Client: The target is CheW from Caldicellulosiruptor.

Target sequence: MEQYLIFRLADEHYGLNVNNIENIEKLMPITRVPHTKEYVKGVINLRGEIVPVIDLREKIGVEKEDFGEETRILIVNWKSEFKVGLIIDEVLDVVYLSKEDFDQATRDRNEFKFSIAKYNGLLINIINLEDVLFEKTEEV

Starting binder: MRELTREELIEKSRRLYKAIREFLLPEEREALDRFFENPEAFKYTLVRDPNGFAFVFLKGGRFFQ

Consultant: All structures and outcomes here are computed predictions, not measurements.

Client: The first trial puts aspartate in place of the binder's Glu40, a loop residue with no lasting target contact. What happens?

Consultant: The mutation is predicted to be neutral, so the starting design remains the parent. Asp40 keeps the charge and also stays off the target.

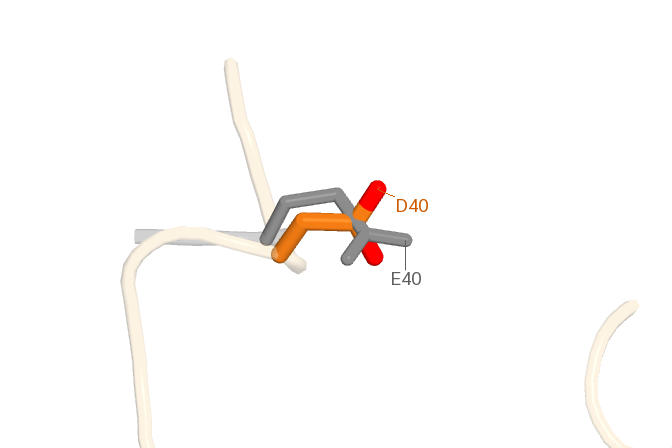
Aspartate in place of Glu40, with no target residue near enough to draw; close-ups show old side chains in gray, new ones in orange and target residues in blue. Each close-up shows one of several predicted models, with close polar atoms joined by dashes; the discussion ignores those that don't recur across predictions.

Client: Next come arginine in place of Met1, lysine in place of Glu28, leucine in place of Arg48 and aspartate in place of Phe64. Only Glu28, in the second helix, touches the target, at His35.

Consultant: Predicted affinity increases, and this becomes the parent. Lys28 still meets His35, and the other new residues stay off the target. The binder's Phe63 gains contact with His35, while its Phe57 loosens from the target's Pro34. No single mutation can take the credit.

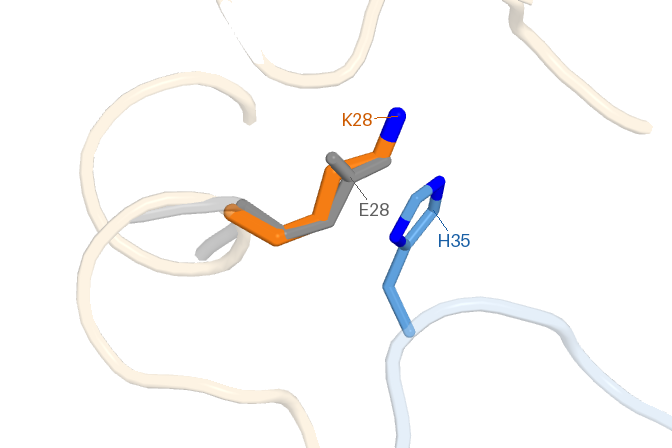
Lysine in place of Glu28, beside the target's His35.

Client: What about tyrosine in place of Phe57, a second-strand residue that now only grazes the target's Pro34?

Consultant: That is predicted to be beneficial and is carried into the parent. Tyr57 has no persistent target contact, but the binder's Ile20 now also reaches the target's Thr36 and Val43. The benefit may be indirect, through better seating of the first helix.

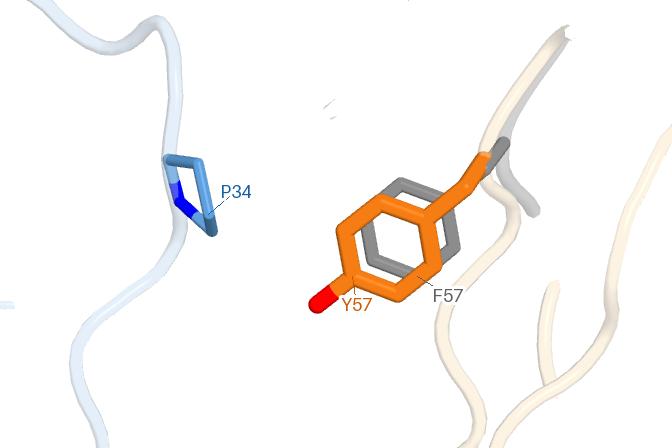
Tyrosine in place of Phe57, with the target's Pro34.

Client: Now lysine in place of Leu9, valine in place of Ile20, proline in place of Glu22 and proline in place of Arg62. In the first helix, Ile20 touches the target's Val33, Thr36, Val43 and Pro52, and Glu22 its Phe82. The others make no contact.

Consultant: This is a predicted loss. Val20 retains only Val33, while Pro22 still meets Phe82. Reduced packing could be responsible, as could proline straining the helix.

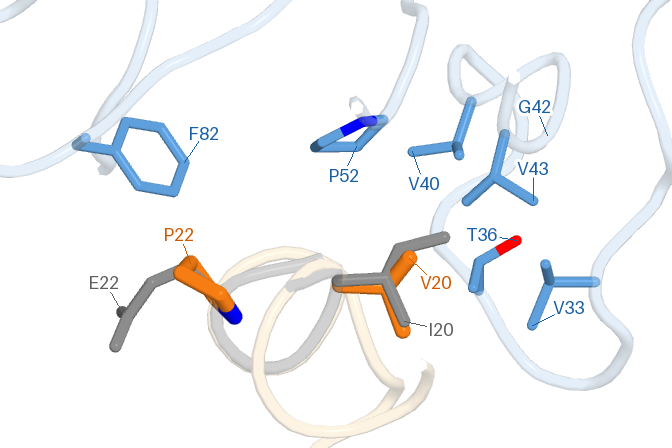
Valine in place of Ile20 and proline in place of Glu22, near target residues including Val33, Val43, Pro52 and Phe82.

Client: The binder's loop residue Leu25 lies against the target's His35, Thr36 and Lys37, with a backbone-to-backbone hydrogen bond to His35. How does isoleucine in place of Leu25 fare?

Consultant: Predicted affinity is essentially unchanged, and the parent stays. Ile25 loses Lys37 but keeps the rest, including the hydrogen bond, which needs no particular side chain.

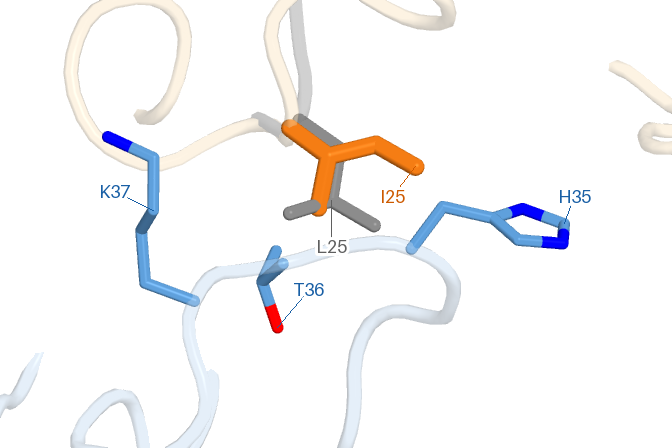
Isoleucine in place of Leu25, with the target's His35, Thr36 and Lys37.

Client: Consider serine in place of Ala19, isoleucine in place of Phe23, phenylalanine in place of Leu24 and glutamate in place of Phe55. On the target, Ala19 touches Ile50, Leu24 skims Pro34 through Lys37, and Phe55 covers Thr31, Val33 and Pro34. Phe23 nestles among Tyr39, Val40, Pro52, Ile54, Phe82 and Val84, its backbone hydrogen-bonded to that of Lys37.

Consultant: Predicted affinity decreases sharply, and the binder cannot be placed reliably. Removing aromatic rings from separate hydrophobic patches is a plausible cause, though the mutations are not separated here.

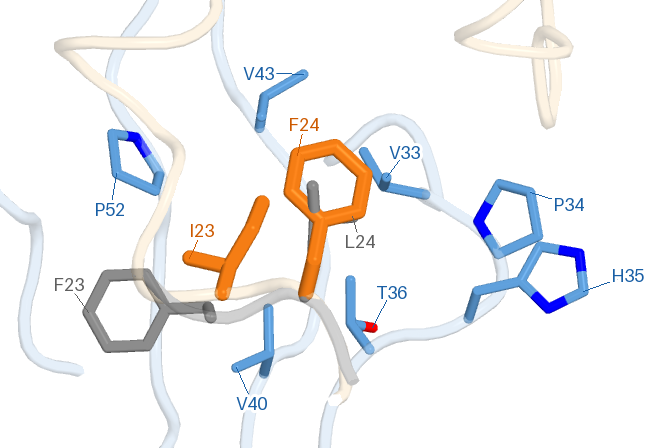
Isoleucine in place of Phe23 and phenylalanine in place of Leu24, near target residues including Val33, His35, Val40 and Pro52.

Client: And aspartate in place of Phe23 alone, in that pocket around the target's Val40 and Phe82?

Consultant: It is predicted to destabilize the complex severely, leaving no dependable binding arrangement. Aspartate probably leaves the pocket underfilled while bringing a charge into oily surroundings.

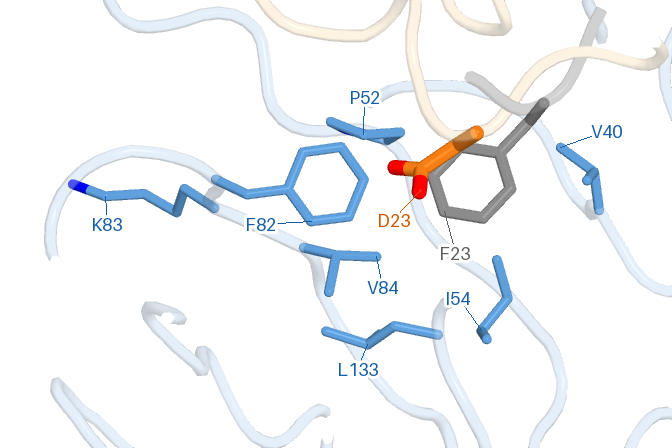
Aspartate in place of Phe23, overlaid on the parent's pose, near target residues including Val40, Pro52, Ile54 and Phe82.

Client: What does valine in place of Ile20 do by itself, given isoleucine's contacts with the target's Val33, Thr36, Val43 and Pro52?

Consultant: It is predicted to be deleterious. Again only Val33 stays in contact, suggesting that isoleucine's extra carbon is needed to reach across this patch. This mutation could account for the loss in the earlier combination.

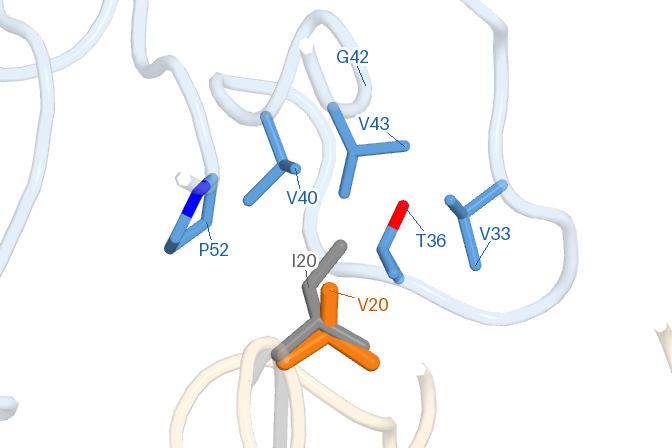
Valine in place of Ile20, near target residues including Val33, Thr36, Val43 and Pro52.

Client: Phe53, on the binder's second strand, rests on the target's Thr31, Val43, Ile44, Asn45 and Ile50. What follows from glutamate in place of Phe53?

Consultant: A large predicted loss follows. Glu53 hydrogen-bonds to Asn45 and touches Ile50 but gives up the rest, and the binder's Ile20 loses the target's Thr36. A polar bond apparently cannot replace the ring's broad nonpolar coverage.

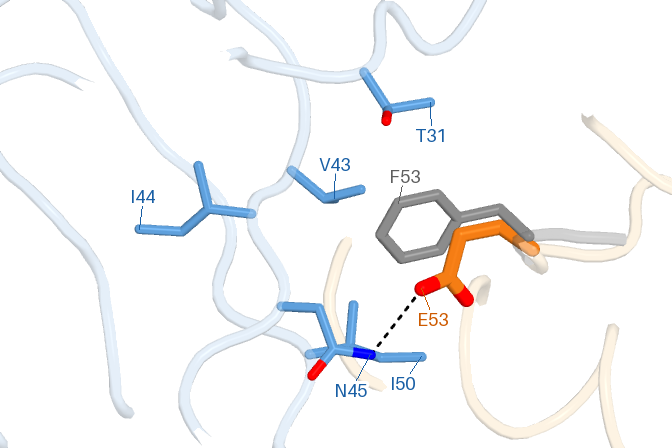
Glutamate in place of Phe53, with the target's Thr31, Val43, Ile44, Asn45 and Ile50.

Client: Back in the target's pocket around Val40 and Phe82, what about histidine in place of Phe23?

Consultant: Predicted affinity falls steeply, and the binder's position becomes uncertain. Histidine is aromatic but smaller and more polar, so the pocket seems to need hydrophobic bulk rather than just a ring.

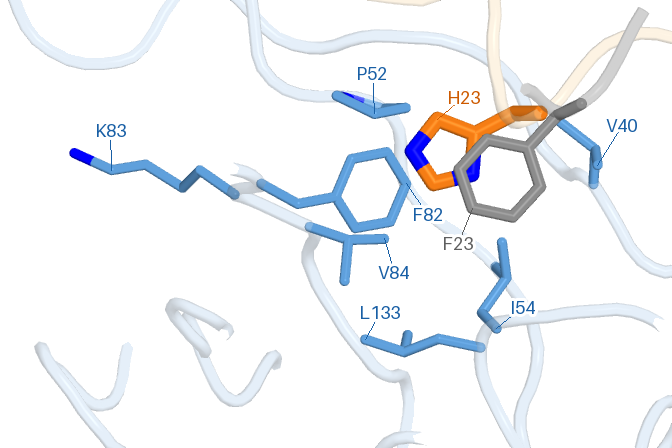
Histidine in place of Phe23, overlaid on the parent's pose, near target residues including Val40, Pro52, Ile54 and Phe82.

Client: Next is methionine in place of Phe55, the second-strand residue over the target's Thr31, Val33 and Pro34.

Consultant: The complex is predicted to be destabilized. Met55 keeps Val33 and Pro34 but loses Thr31. A flexible chain probably covers this stretch less fully than a flat ring.

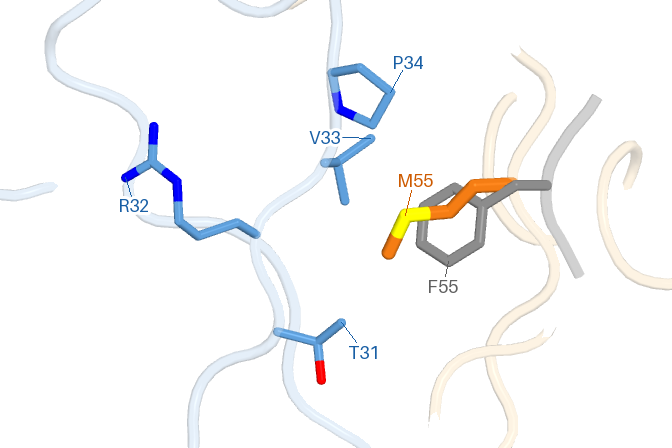
Methionine in place of Phe55, with the target's Thr31, Arg32, Val33 and Pro34.

Client: And methionine in place of Leu25, which runs along the target's His35, Thr36 and Lys37?

Consultant: This is predicted to be neutral and is not kept. Met25 preserves those contacts and the backbone hydrogen bond. The binder's Arg29 no longer sits near the like charge of the target's Lys37, without evident benefit.

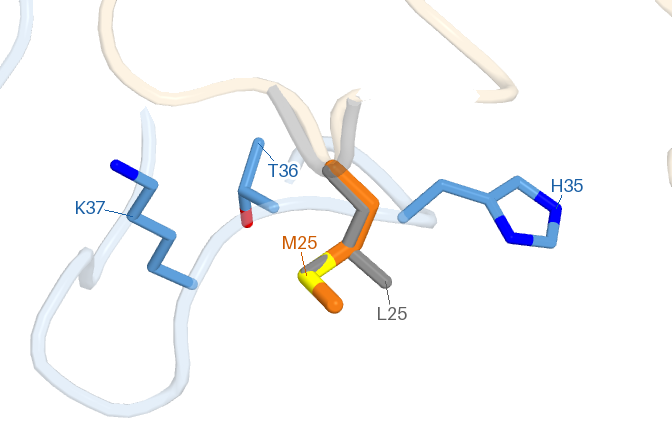
Methionine in place of Leu25, with the target's His35, Thr36 and Lys37.

Client: How about asparagine in place of Arg15, a first-helix residue that just brushes the target's Ile50?

Consultant: There is no appreciable predicted change, so the parent stands. Asn15 brushes Ile50 too, suggesting a peripheral position where length and charge matter little.

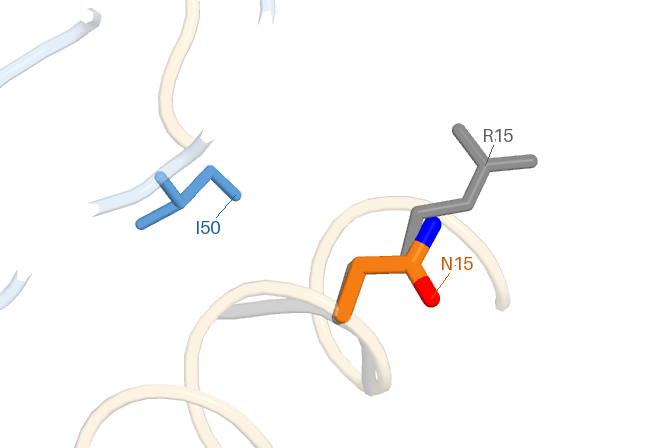
Asparagine in place of Arg15, with the target's Ile50.

Client: Take histidine in place of Ala19, methionine in place of Ile20, tyrosine in place of Lys28 and tyrosine in place of Phe55. The old residues meet the target at Ile50, the Val33–Val43 patch, His35 and the Thr31–Pro34 stretch, respectively.

Consultant: Together they are predicted to be deleterious. His19 adds the target's Pro52 and Phe82, Tyr28 keeps His35, and the binder's Asp49 gains a hydrogen bond to Thr31. However, Met20 loses Thr36, Tyr55 holds only Pro34, the binder's Leu16 loses Ile50, and its Phe23 loses Tyr39 and Phe82. The new contacts may come at the expense of better ones.

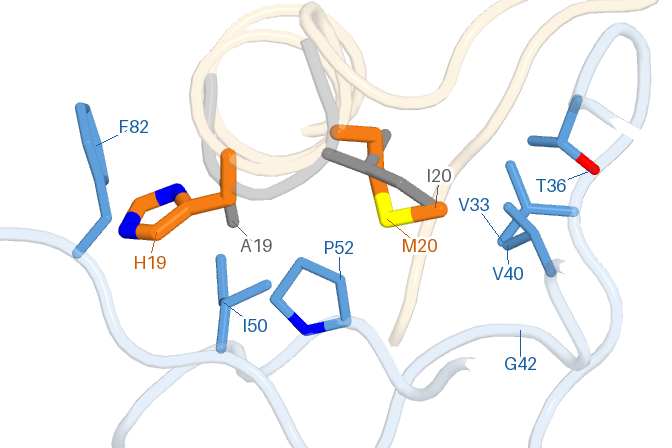
Methionine in place of Ile20 and histidine in place of Ala19, near target residues including Val33, Ile50, Pro52 and Phe82.

Client: What about leucine in place of Phe55, over the target's Thr31, Val33 and Pro34?

Consultant: Predicted affinity decreases greatly, more than with methionine. Leu55 only skims the target's Arg32 and Val33, although the binder's Asp49 now touches Thr31. Leucine is shorter than methionine, so reach and shape seem to matter beyond hydrophobicity.

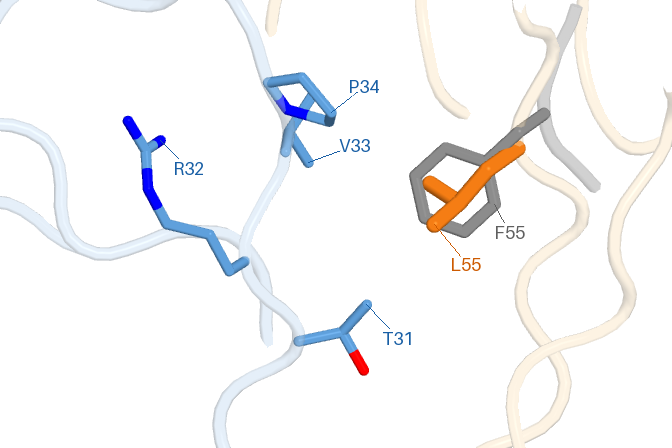
Leucine in place of Phe55, with the target's Thr31, Arg32, Val33 and Pro34.

Client: Now phenylalanine in place of Tyr17, valine in place of Ile20, tyrosine in place of Phe53 and leucine in place of Phe63. On the target, Tyr17 grazes Val33, Ile20 spans the Val33–Val43 patch, Phe53 covers the surface around Val43 and Ile50, and Phe63 touches His35.

Consultant: The set gives a predicted loss. Phe17 and Leu63 come off the target, and Val20 keeps only Val33. Tyr53 hydrogen-bonds to the backbone of Asn45 but loses Ile44. The binder's Phe23 also loses Tyr39, and its Phe55 loses Thr31. Since Val20 is unfavorable alone, Tyr53 cannot be judged.

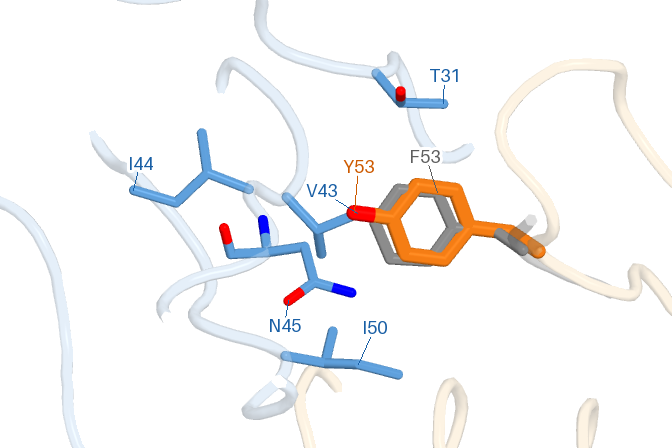
Tyrosine in place of Phe53, with the target's Thr31, Val43, Ile44, Asn45 and Ile50.

Client: Another trial has leucine in place of Ala19, threonine in place of Ile20, serine in place of Phe23 and lysine in place of Gln65. Ala19, Ile20 and Phe23 meet the target's hydrophobic face around Ile50 and Pro52, while Gln65 makes a backbone hydrogen bond with its His35.

Consultant: This is predicted to be strongly deleterious, with no trustworthy model of the complex. Small, polar Ser23 is a likely contributor, given the other replacements there, though it is not tested alone.

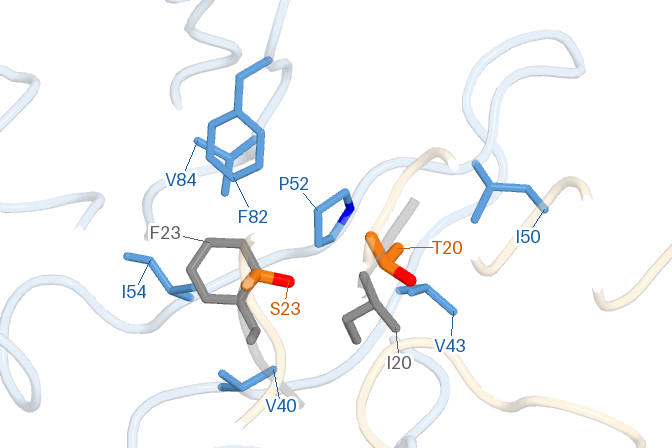
Serine in place of Phe23 and threonine in place of Ile20, overlaid on the parent's pose, near target residues including Val40, Val43, Pro52 and Phe82.

Client: What of valine in place of Ala19, serine in place of Asp49, leucine in place of Phe53 and arginine in place of Gln65? On the target, Ala19 touches Ile50, Asp49 grazes Thr31, Phe53 sits around Val43 and Ile50, and Gln65 bonds to His35.

Consultant: The predicted loss is large. Val19 adds the target's Val51 and Pro52, but Leu53 loses Ile44 and Asn45, and Ser49 and Arg65 lose contact. The binder's Leu16 also leaves Ile50, and its Ile20 leaves Thr36 and Val43. A bulkier residue 19 might displace the helix while leucine underfills the ring's site.

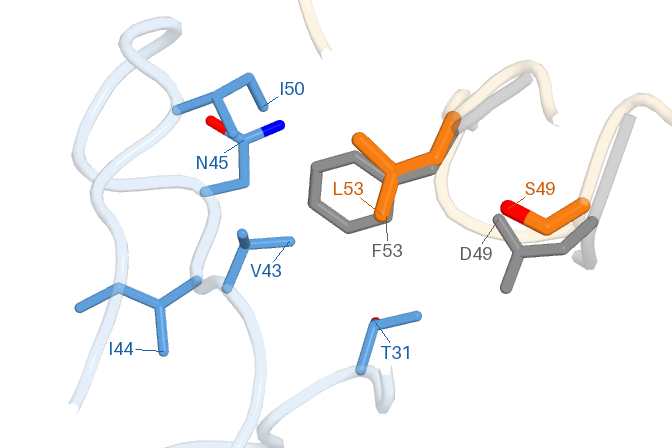
Leucine in place of Phe53 and serine in place of Asp49, near target residues including Thr31, Val43, Asn45 and Ile50.

Client: Then there are glutamine in place of Leu16, valine in place of Leu25, isoleucine in place of Asn51 and methionine in place of Phe53. Leu16 and Phe53 share the target's Val43 and Ile50, Leu25 lines its His35 loop, and Asn51 hydrogen-bonds to its Thr31.

Consultant: The combination is predicted to destabilize the complex badly, and no convincing arrangement emerges. Weakening the shared hydrophobic patch while removing Asn51's hydrogen-bonding group could explain it, but the individual effects are unknown.

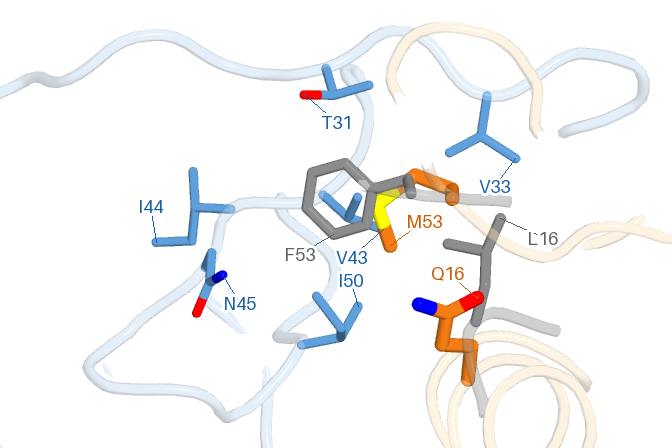
Methionine in place of Phe53 and glutamine in place of Leu16, near target residues including Thr31, Val43 and Ile50.

Client: Which design is best overall?

Consultant: The parent from the third trial, carrying Arg1, Lys28, Leu48, Tyr57 and Asp64. Its predicted affinity is far above the starting design's, and its interface is confidently modelled.

Final binder: RRELTREELIEKSRRLYKAIREFLLPEKREALDRFFENPEAFKYTLVLDPNGFAFVYLKGGRFDQ

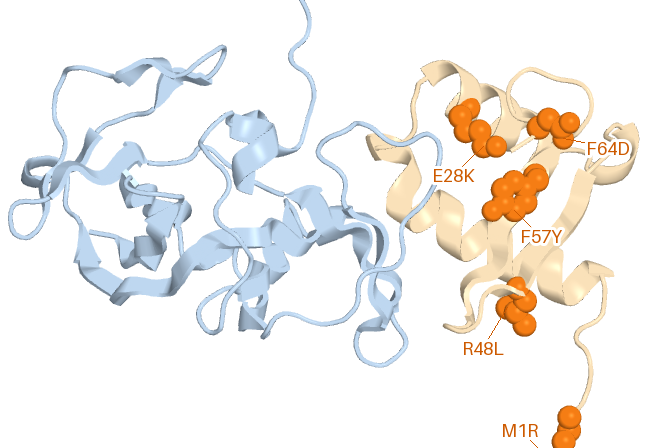
The final complex, with the target pale blue, the binder pale orange and side chains differing from the start as orange spheres.

Client: So what does this target want from a binder?

Consultant: The predictions favor phenylalanine at binder position 23, filling the target's pocket around Val40 and Phe82, at 53, over Val43 and Ile50, and at 55, along Thr31 to Pro34. Position 20 does better with isoleucine than valine. The best design also keeps Leu16 and a small Ala19 against the target's Ile50, Asn51 bonded to its Thr31, and Lys28, Phe63 and Gln65 at its His35, though none is tested alone. Binder position 25 accepts leucine, isoleucine or methionine, and 57 favors tyrosine over phenylalanine, apparently indirectly.

The predictions argue against charged or small polar residues at the phenylalanine sites, against aliphatic substitutes at 55, and against trading existing hydrophobic packing for a new hydrogen bond.